The target is a BLUF domain-containing protein from Mucilaginibacter, possibly a single domain of it.

Target sequence: MDMNYLIYVSASSRMLSADDLKKLLEDTRYQYISSGITGMMLYSKGTFFQALEGEEEQLERVFEDLQSDDIQKCVIKLKSGKEDCRTFHDWSMGFKPASEEFSHINGFVDPFRWDFLTDHDQKHPAVNLLKTFAQHNLQY

Starting minibinder: HKVYTKEEMIIILVNKARKLEYNLQQYLKKGKISEKEADKLTKDIFKVLEELKEFVKKSKEKYLTKDEKKKLSQIVYDVAKKIIKAVKNN

Folding the sequences together gives this model.
């Protein structure tokens, strides 16, 4: 199976509320899991970062759809390519501000807990970029 | 000092530009800048994001040169200066 990755950053057209973020998480997770797409999205203060893995055609469709998205604007593809194996086995989203109520939502991750990425994944193109985003966006 | 890759530097610069928009909205909310001026500066911020996007499309290198880093940082900084000036003139 050909596994591809896509890493991008984008701007939100508006600042999103906690309820907006919950809805975005749920809708995106439903769509991506059904398309065999896994990865992680981070949001803070109007900035999205997303790393995705899946089949090339599915990732191409996601990226094409982003060009006309109402929420994600100025989408900048940082990296894309082929990989030998899948690094992200689910699709999850991390954001601040977070509350205890979000800890129970399927697909929510604490953006300051990096222990879900194992040491064998540290060479993945997305790992350093996720860390950079978190260090410069998700601080309280 | 850590040497950032091109992609890491772009993430940092995008975040700085987006923080400018967040700050701009706070100034508008507090009445420190007009809605017309806030709209104008928001367009300038998105113009910066488009310039970063075009740079990434053209660049093939793993690292930014010193001159590239200065140029891209200056584009973001110039908008920050416009915002500060607009707030002072109100």
């Amino acid at each position: 199976m050909d596994m591809n990755y896509l890493i991008y950053v984008s701007a939100s057209s508006r600042m999103l509320s906690a309820d907006d973020l919950k809805k975005l998480l749920e809708d995106t997770r439903y769509q991506y899991i059904s398309s065999g797409i896994t990865g992680m999205m981070l949001y803070s203060k109007g900035t999205f970062f997303q790393a995705l893995e899946g089949e090339e055609e599915q990732l191409e469709r996601v990226f094409e759809d982003l060009q006309s998205d109402d929420i994600q604007k100025c989408v900048i593809k940082l990296k894309s390519g082929k990989e030998d194996c899948r690094t992200f086995h689910d699709w999850s989203m991390g954001f601040k501000p977070a509350s205890e109520e979000f800890s129970h939502i399927n697909g929510f991750v604490d953006p300051f807990r990096w222990d879900f990425l194992t040491d064998h994944d540290q060479k993945h193109p997305a790992v350093n970029l996720l860390k950079t985003f978190a260090q410069h966006n998700l601080q309280y | 000092h850590k040497v950032y890759t091109k992609e890491e530097m772009i993430i940092i610069l995008v975040n700085k530009a987006r923080k400018l928009e967040y700050n701009l909205q706070q100034y508008l909310k507090k009445g420190k800048i007009s809605e017309k001026e806030a709209d104008k500066l928001t367009k300038d911020i998105f113009k910066v994001l488009e310039e970063l996007k075009e740079f990434v499309k053209k660049s093939k290198e793993k690292y930014l040169t010193k001159d590239e880093k200065k140029k891209l940082s200056q584009i973001v900084y110039d908008v920050a200066k416009k915002i500060i000036k607009a707030v002072k003139n109100n």

All structures and binding outcomes here are computed predictions, and none was checked by experiment.

## Variant 1

The first mutation was N15→S, in the binder's first helix, where asparagine lay against target N137 and hydrogen-bonded to it. Bearing this substitution, the binder was predicted to bind more strongly, and it became the current lead. Serine kept the hydrogen bond with less bulk, which may have let the helix settle more comfortably.

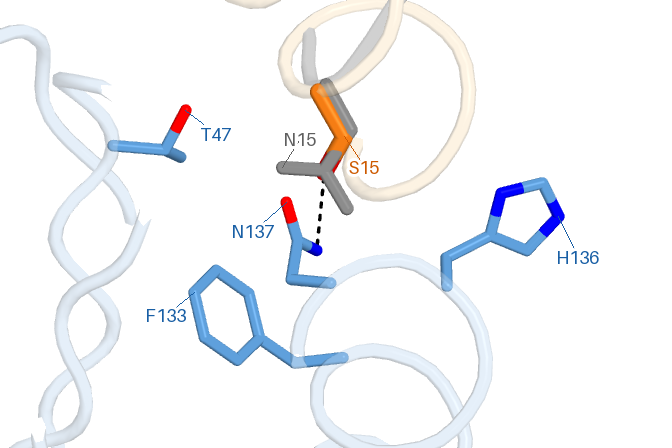
N15→S beside target T47, F133, H136 and N137, with the old side chain gray, the new one orange and target residues blue. Here and below, any dashes link polar atoms that lie close in one sampled model; some don't hold up in repeat predictions, and the text doesn't count them.

## Variant 2

E8→L + R18→Q altered two first-helix residues. E8 rested on target L129 and T132, while R18 touched target A11, G46 and T47 and hydrogen-bonded to the backbone of S12 and G46. In the modelled complex, the pair enhanced affinity and was carried forward. L8 met the same partners, and Q18 retained the A11 contact and the G46 bond. Binder K19 gained a bond to target N137, although binder F46 and E50 lost contacts. A nonpolar neighbor for target L129 or a shorter, uncharged residue at binder position 18 could have helped.

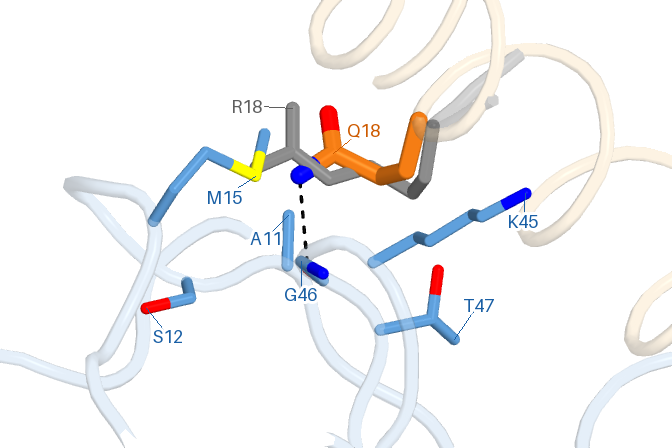
R18→Q near target A11, S12, M15, K45, G46 and T47.

## Variant 3

E7→Y + I10→Y replaced first-helix residues that contacted target L78 and L129, and target I76 and L78, respectively. All told, the variant was predicted to bind far more weakly and was dropped. It could not be placed reliably on the target, so its contacts were unknown. Two aromatic rings may have been too bulky for the space around target L78.

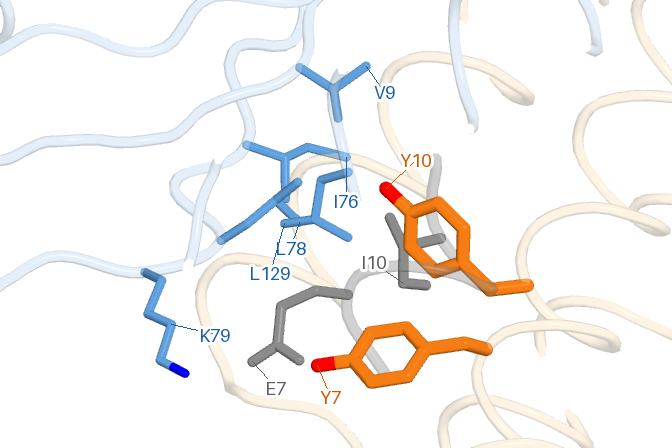
E7→Y + I10→Y, overlaid on the current lead's pose, with target V9, I76, L78, K79 and L129.

## Variant 4

I10→V + E21→D + L52→N spanned two helices. I10 lay on target I76 and L78, E21 touched target M15, and L52, in the second helix, only grazed target I76. With these substitutions, the binder was expected to bind much less strongly, and the current lead stood. V10 kept both partners and D21 formed a salt bridge with target K73, but binder L8 lost target L129 and binder K19 lost its bond to target N137. N52 remained peripheral. Putting a polar amide in place of leucine may have disturbed the binder's own packing.

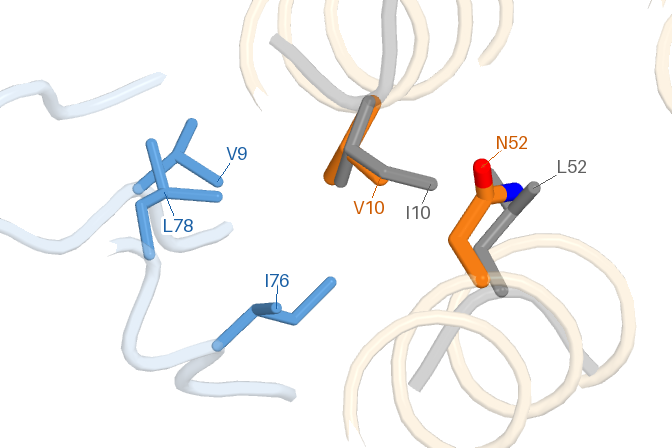
I10→V + L52→N near target V9, I76 and L78.

## Variant 5

In I12→M + S15→R + L52→P, the outgoing residues touched target H136, hydrogen-bonded to target N137 and brushed target I76, respectively. For the complex, the combination brought a large predicted drop in affinity and was rejected. Neither M12 nor P52 held a steady contact. R15 bonded to target N137 and the S44 backbone but brought its positive charge close to target K45, and binder L8 and I11 both lost target L129. Charge repulsion and a helix-breaking proline were both plausible causes.

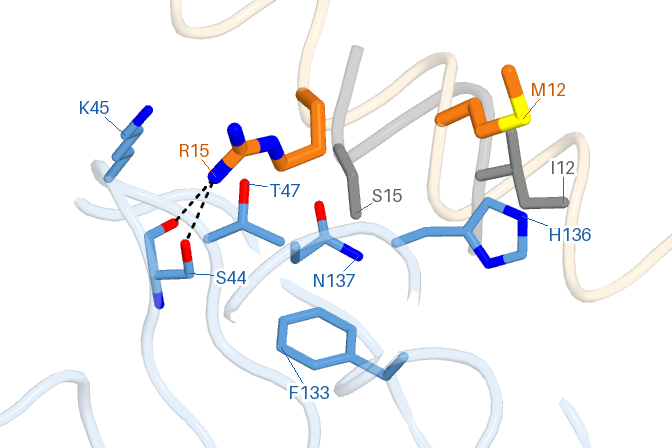
S15→R + I12→M near target S44, K45, T47, F133, H136 and N137.

## Variant 6

S15→P + Y22→K + E50→Y replaced the serine bonded to target N137, a first-helix tyrosine lying on target M15 and K45, and a second-helix glutamate skimming target C74. Overall, the variant was computed to bind more weakly and was set aside. P15 touched target T47, F133 and N137 without the hydrogen bond, K22 kept the tyrosine's partners, and Y50 found no steady partner. Binder I11, I12 and L49 each lost a contact, perhaps because proline distorted the first helix.

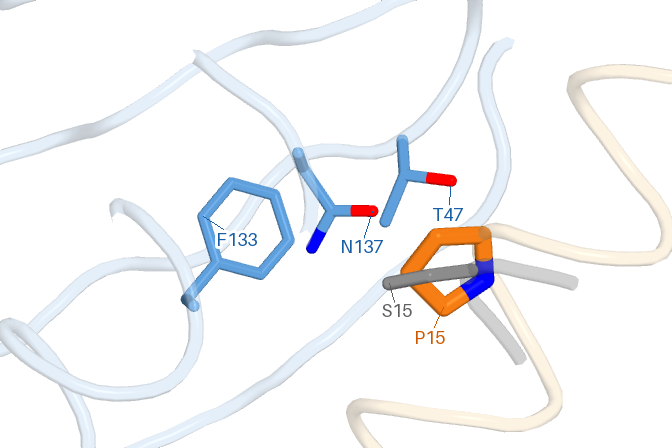
S15→P beside target T47, F133 and N137.

## Variant 7

E7→D + L8→E + Q18→M restored the original residue at position 8 and changed two others. E7 touched target L78 and L129, L8 touched target L129 and T132, and Q18 lay on target A11 and G46, bonding to the latter's backbone. Carrying these mutations, the binder was predicted to bind more strongly and became the current lead.

D7 added a salt bridge with target K79, and E8 added hydrogen bonds to target N128 and T132. M18 covered target A11 and G46 without a hydrogen bond. Binder F46 and E50 recovered their contacts, while K19 lost its bond to target N137. The new polar pairings and methionine's flexible, nonpolar fit may all have contributed. Since opposite swaps at position 8 had each accompanied a gain, neither residue was shown to be superior.

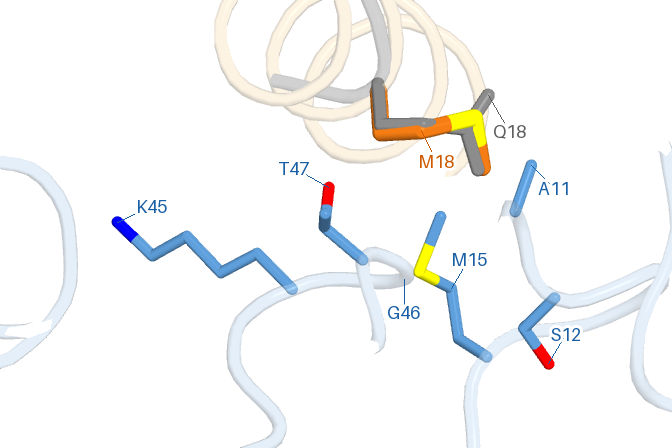
Q18→M near target A11, S12, M15, K45, G46 and T47.

## Variant 8

F46→W + L52→I changed the second helix, where F46 sat on target A11 and C74 and L52 scarcely reached target I76. In the modelled complex, the pair was affinity-neutral and was not adopted. W46 contacted target A11, S12, S13 and K73, while I52 stayed marginal. The broader ring's gains may have been offset, as it left target C74 and binder E50 and K53 each lost a contact.

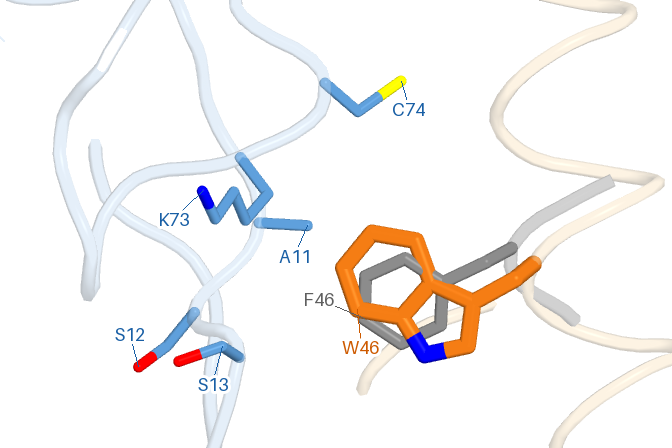
F46→W near target A11, S12, S13, K73 and C74.

## Variant 9

I10→M + I12→H + Y22→W replaced first-helix residues lying, in order, on target I76 and L78, T132 and H136, and M15 and K45. On balance, the variant was predicted to bind more weakly and was discarded. W22 kept both partners, but M10 held only target L78, H12 made no lasting contact, and binder E8 came away from target T132. Losing the close fit of the two isoleucines was a likely cause.

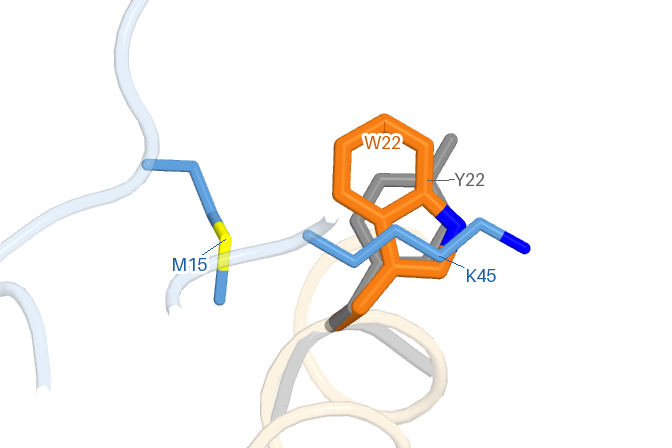
Y22→W beside target M15 and K45.

## Variant 10

K2→L + K19→Q removed a loop lysine that grazed target N128 and a first-helix lysine bonded to the backbone of target H136. Bearing both substitutions, the binder had about the same predicted strength, so the current lead stayed. L2 made no steady contact, and Q19 preserved the bond, which apparently did not require a charged donor.

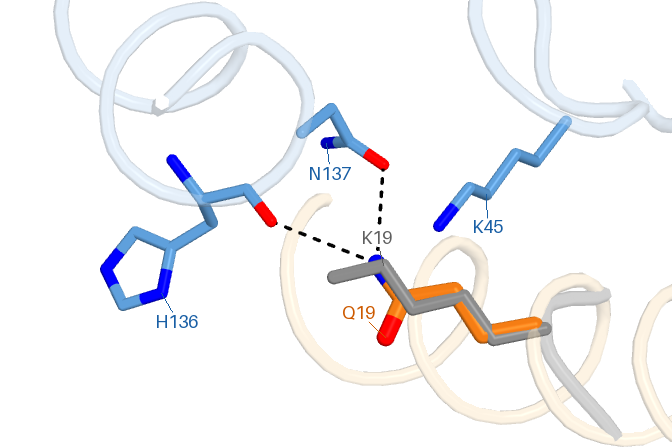
K19→Q near target K45, H136 and N137.

## Variant 11

Y4→P replaced a loop tyrosine that hydrogen-bonded to target H136. For the complex, the mutation was computed to be affinity-neutral and was not kept. Proline had no steady partner, and binder E8 lost its bond to target T132. Both bonds seemed dispensable, perhaps because water could satisfy the same groups.

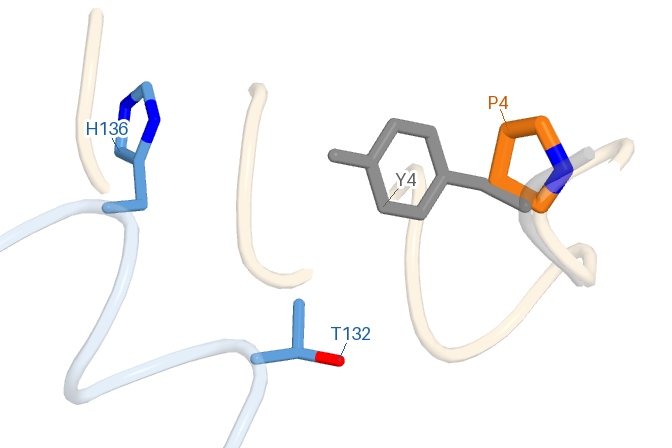
Y4→P near target T132 and H136.

## Variant 12

Y22→W was tried alone, again replacing the ring on target M15 and K45. All told, the variant was predicted to bind no differently, and tyrosine was retained. Tryptophan met the same two residues, which pointed to I10→M, I12→H or both as the source of the loss in variant 9.

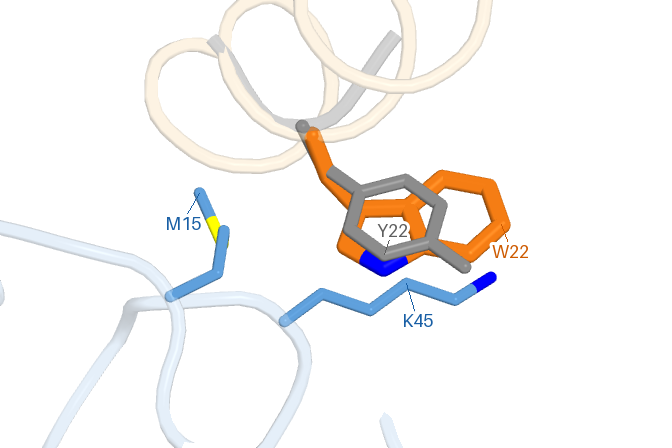
The single mutation Y22→W with target M15 and K45.

## Variant 13

I11→W changed a first-helix residue nestled among target F49, L78, L129 and F133. With this substitution, the binder was expected to bind less strongly, and the current lead remained. Tryptophan reached target V9, T132 and H136 but lost L129. Binder D7 also lost that leucine, and binder E8 lost target T132. Despite touching more residues, the large ring probably pushed its neighbors out of place.

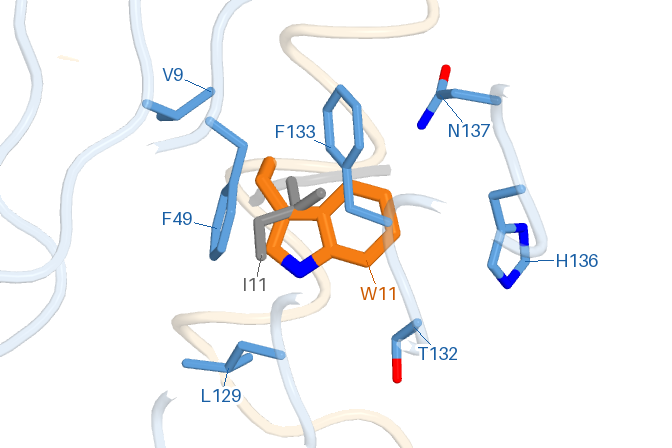
I11→W among target V9, F49, L129, T132, F133, H136 and N137.

## Variant 14

K19→S shortened the side chain bonded to the backbone of target H136. In the modelled complex, it was an affinity-neutral change and was left out. Serine lost the bond and only brushed target K45, suggesting that the bond contributed little.

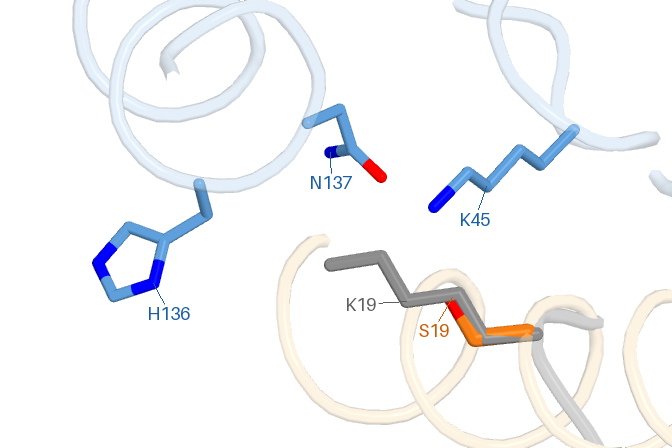
K19→S near target K45, H136 and N137.

## Variant 15

K19→E + L49→Q replaced that same lysine and a second-helix leucine resting on target C74. Taken together, the mutations left predicted binding about the same and were not adopted. E19 formed a salt bridge with target K45, and Q49 touched target A11 and C74, while binder F46 lost C74. The added contacts may simply have balanced those lost.

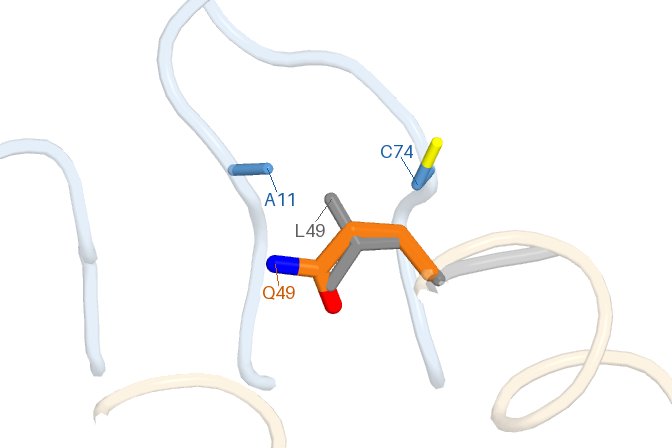
L49→Q beside target A11 and C74.

## Variant 16

I10→T introduced a smaller, polar residue where isoleucine lay on target I76 and L78. Bearing it, the binder was predicted to bind with essentially unchanged strength, and isoleucine stayed. Threonine kept both contacts, probably because it shares isoleucine's branched shape, although binder E8 lost its bond to target T132.

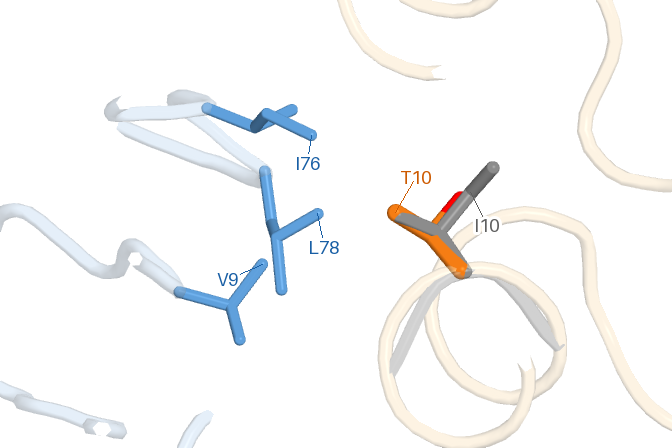
I10→T near target V9, I76 and L78.

## Variant 17

E21→D shortened the first-helix acid touching target M15. For the complex, this was predicted to be affinity-neutral, and the current lead stood. Aspartate still touched target M15. With threonine also tolerated at position 10, L52→N became the main suspect in variant 4, though it was never tested alone.

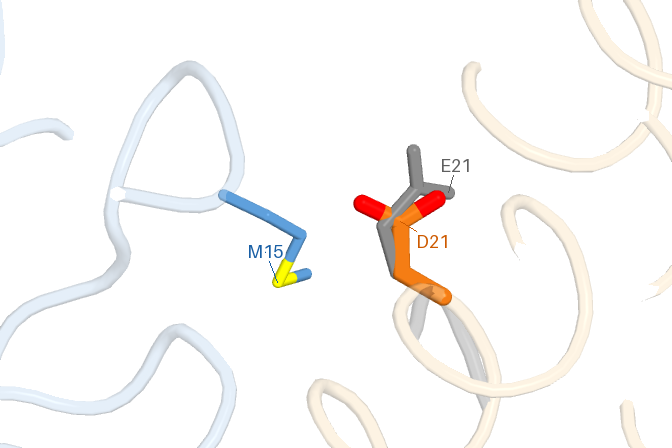
E21→D beside target M15.

## The final design

Variant 7 was the best overall. It differed from the start by E7→D + N15→S + R18→M, had a confidently modelled interface, and was predicted to bind far better.

Final sequence: HKVYTKDEMIIILVSKAMKLEYNLQQYLKKGKISEKEADKLTKDIFKVLEELKEFVKKSKEKYLTKDEKKKLSQIVYDVAKKIIKAVKNN

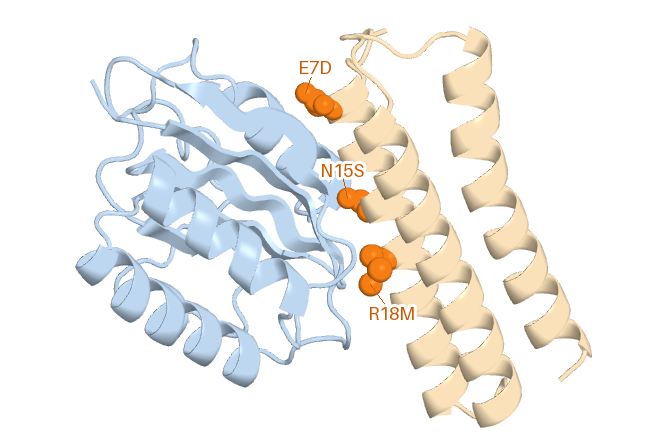
The final complex, with the target pale blue, the binder pale orange and side chains that differ from the start as orange spheres.

## What the predictions favor

The binder's first helix carried most of the interface. The predictions favored isoleucine over tryptophan at binder position 11, against target F49, L78, L129 and F133, and a small hydrogen-bonding serine at position 15, facing target N137. They supported a compact, branched residue at position 10 over target I76 and L78 and, less directly, isoleucine at position 12 against target T132 and H136. Aspartate at position 7 near target K79, glutamate at 8 near target N128 and T132, and methionine at 18 over target A11 and G46 were favored as a set.

The second helix covered target C74 to I76 and tolerated some change at binder positions 46 and 49. Binder positions 2, 4, 19, 21 and 22 also accepted substitutions without predicted gain. On evidence from combined mutations, the features to avoid were paired aromatic rings at positions 7 and 10, arginine at 15 beside target K45, proline within either helix, and a polar residue at 52.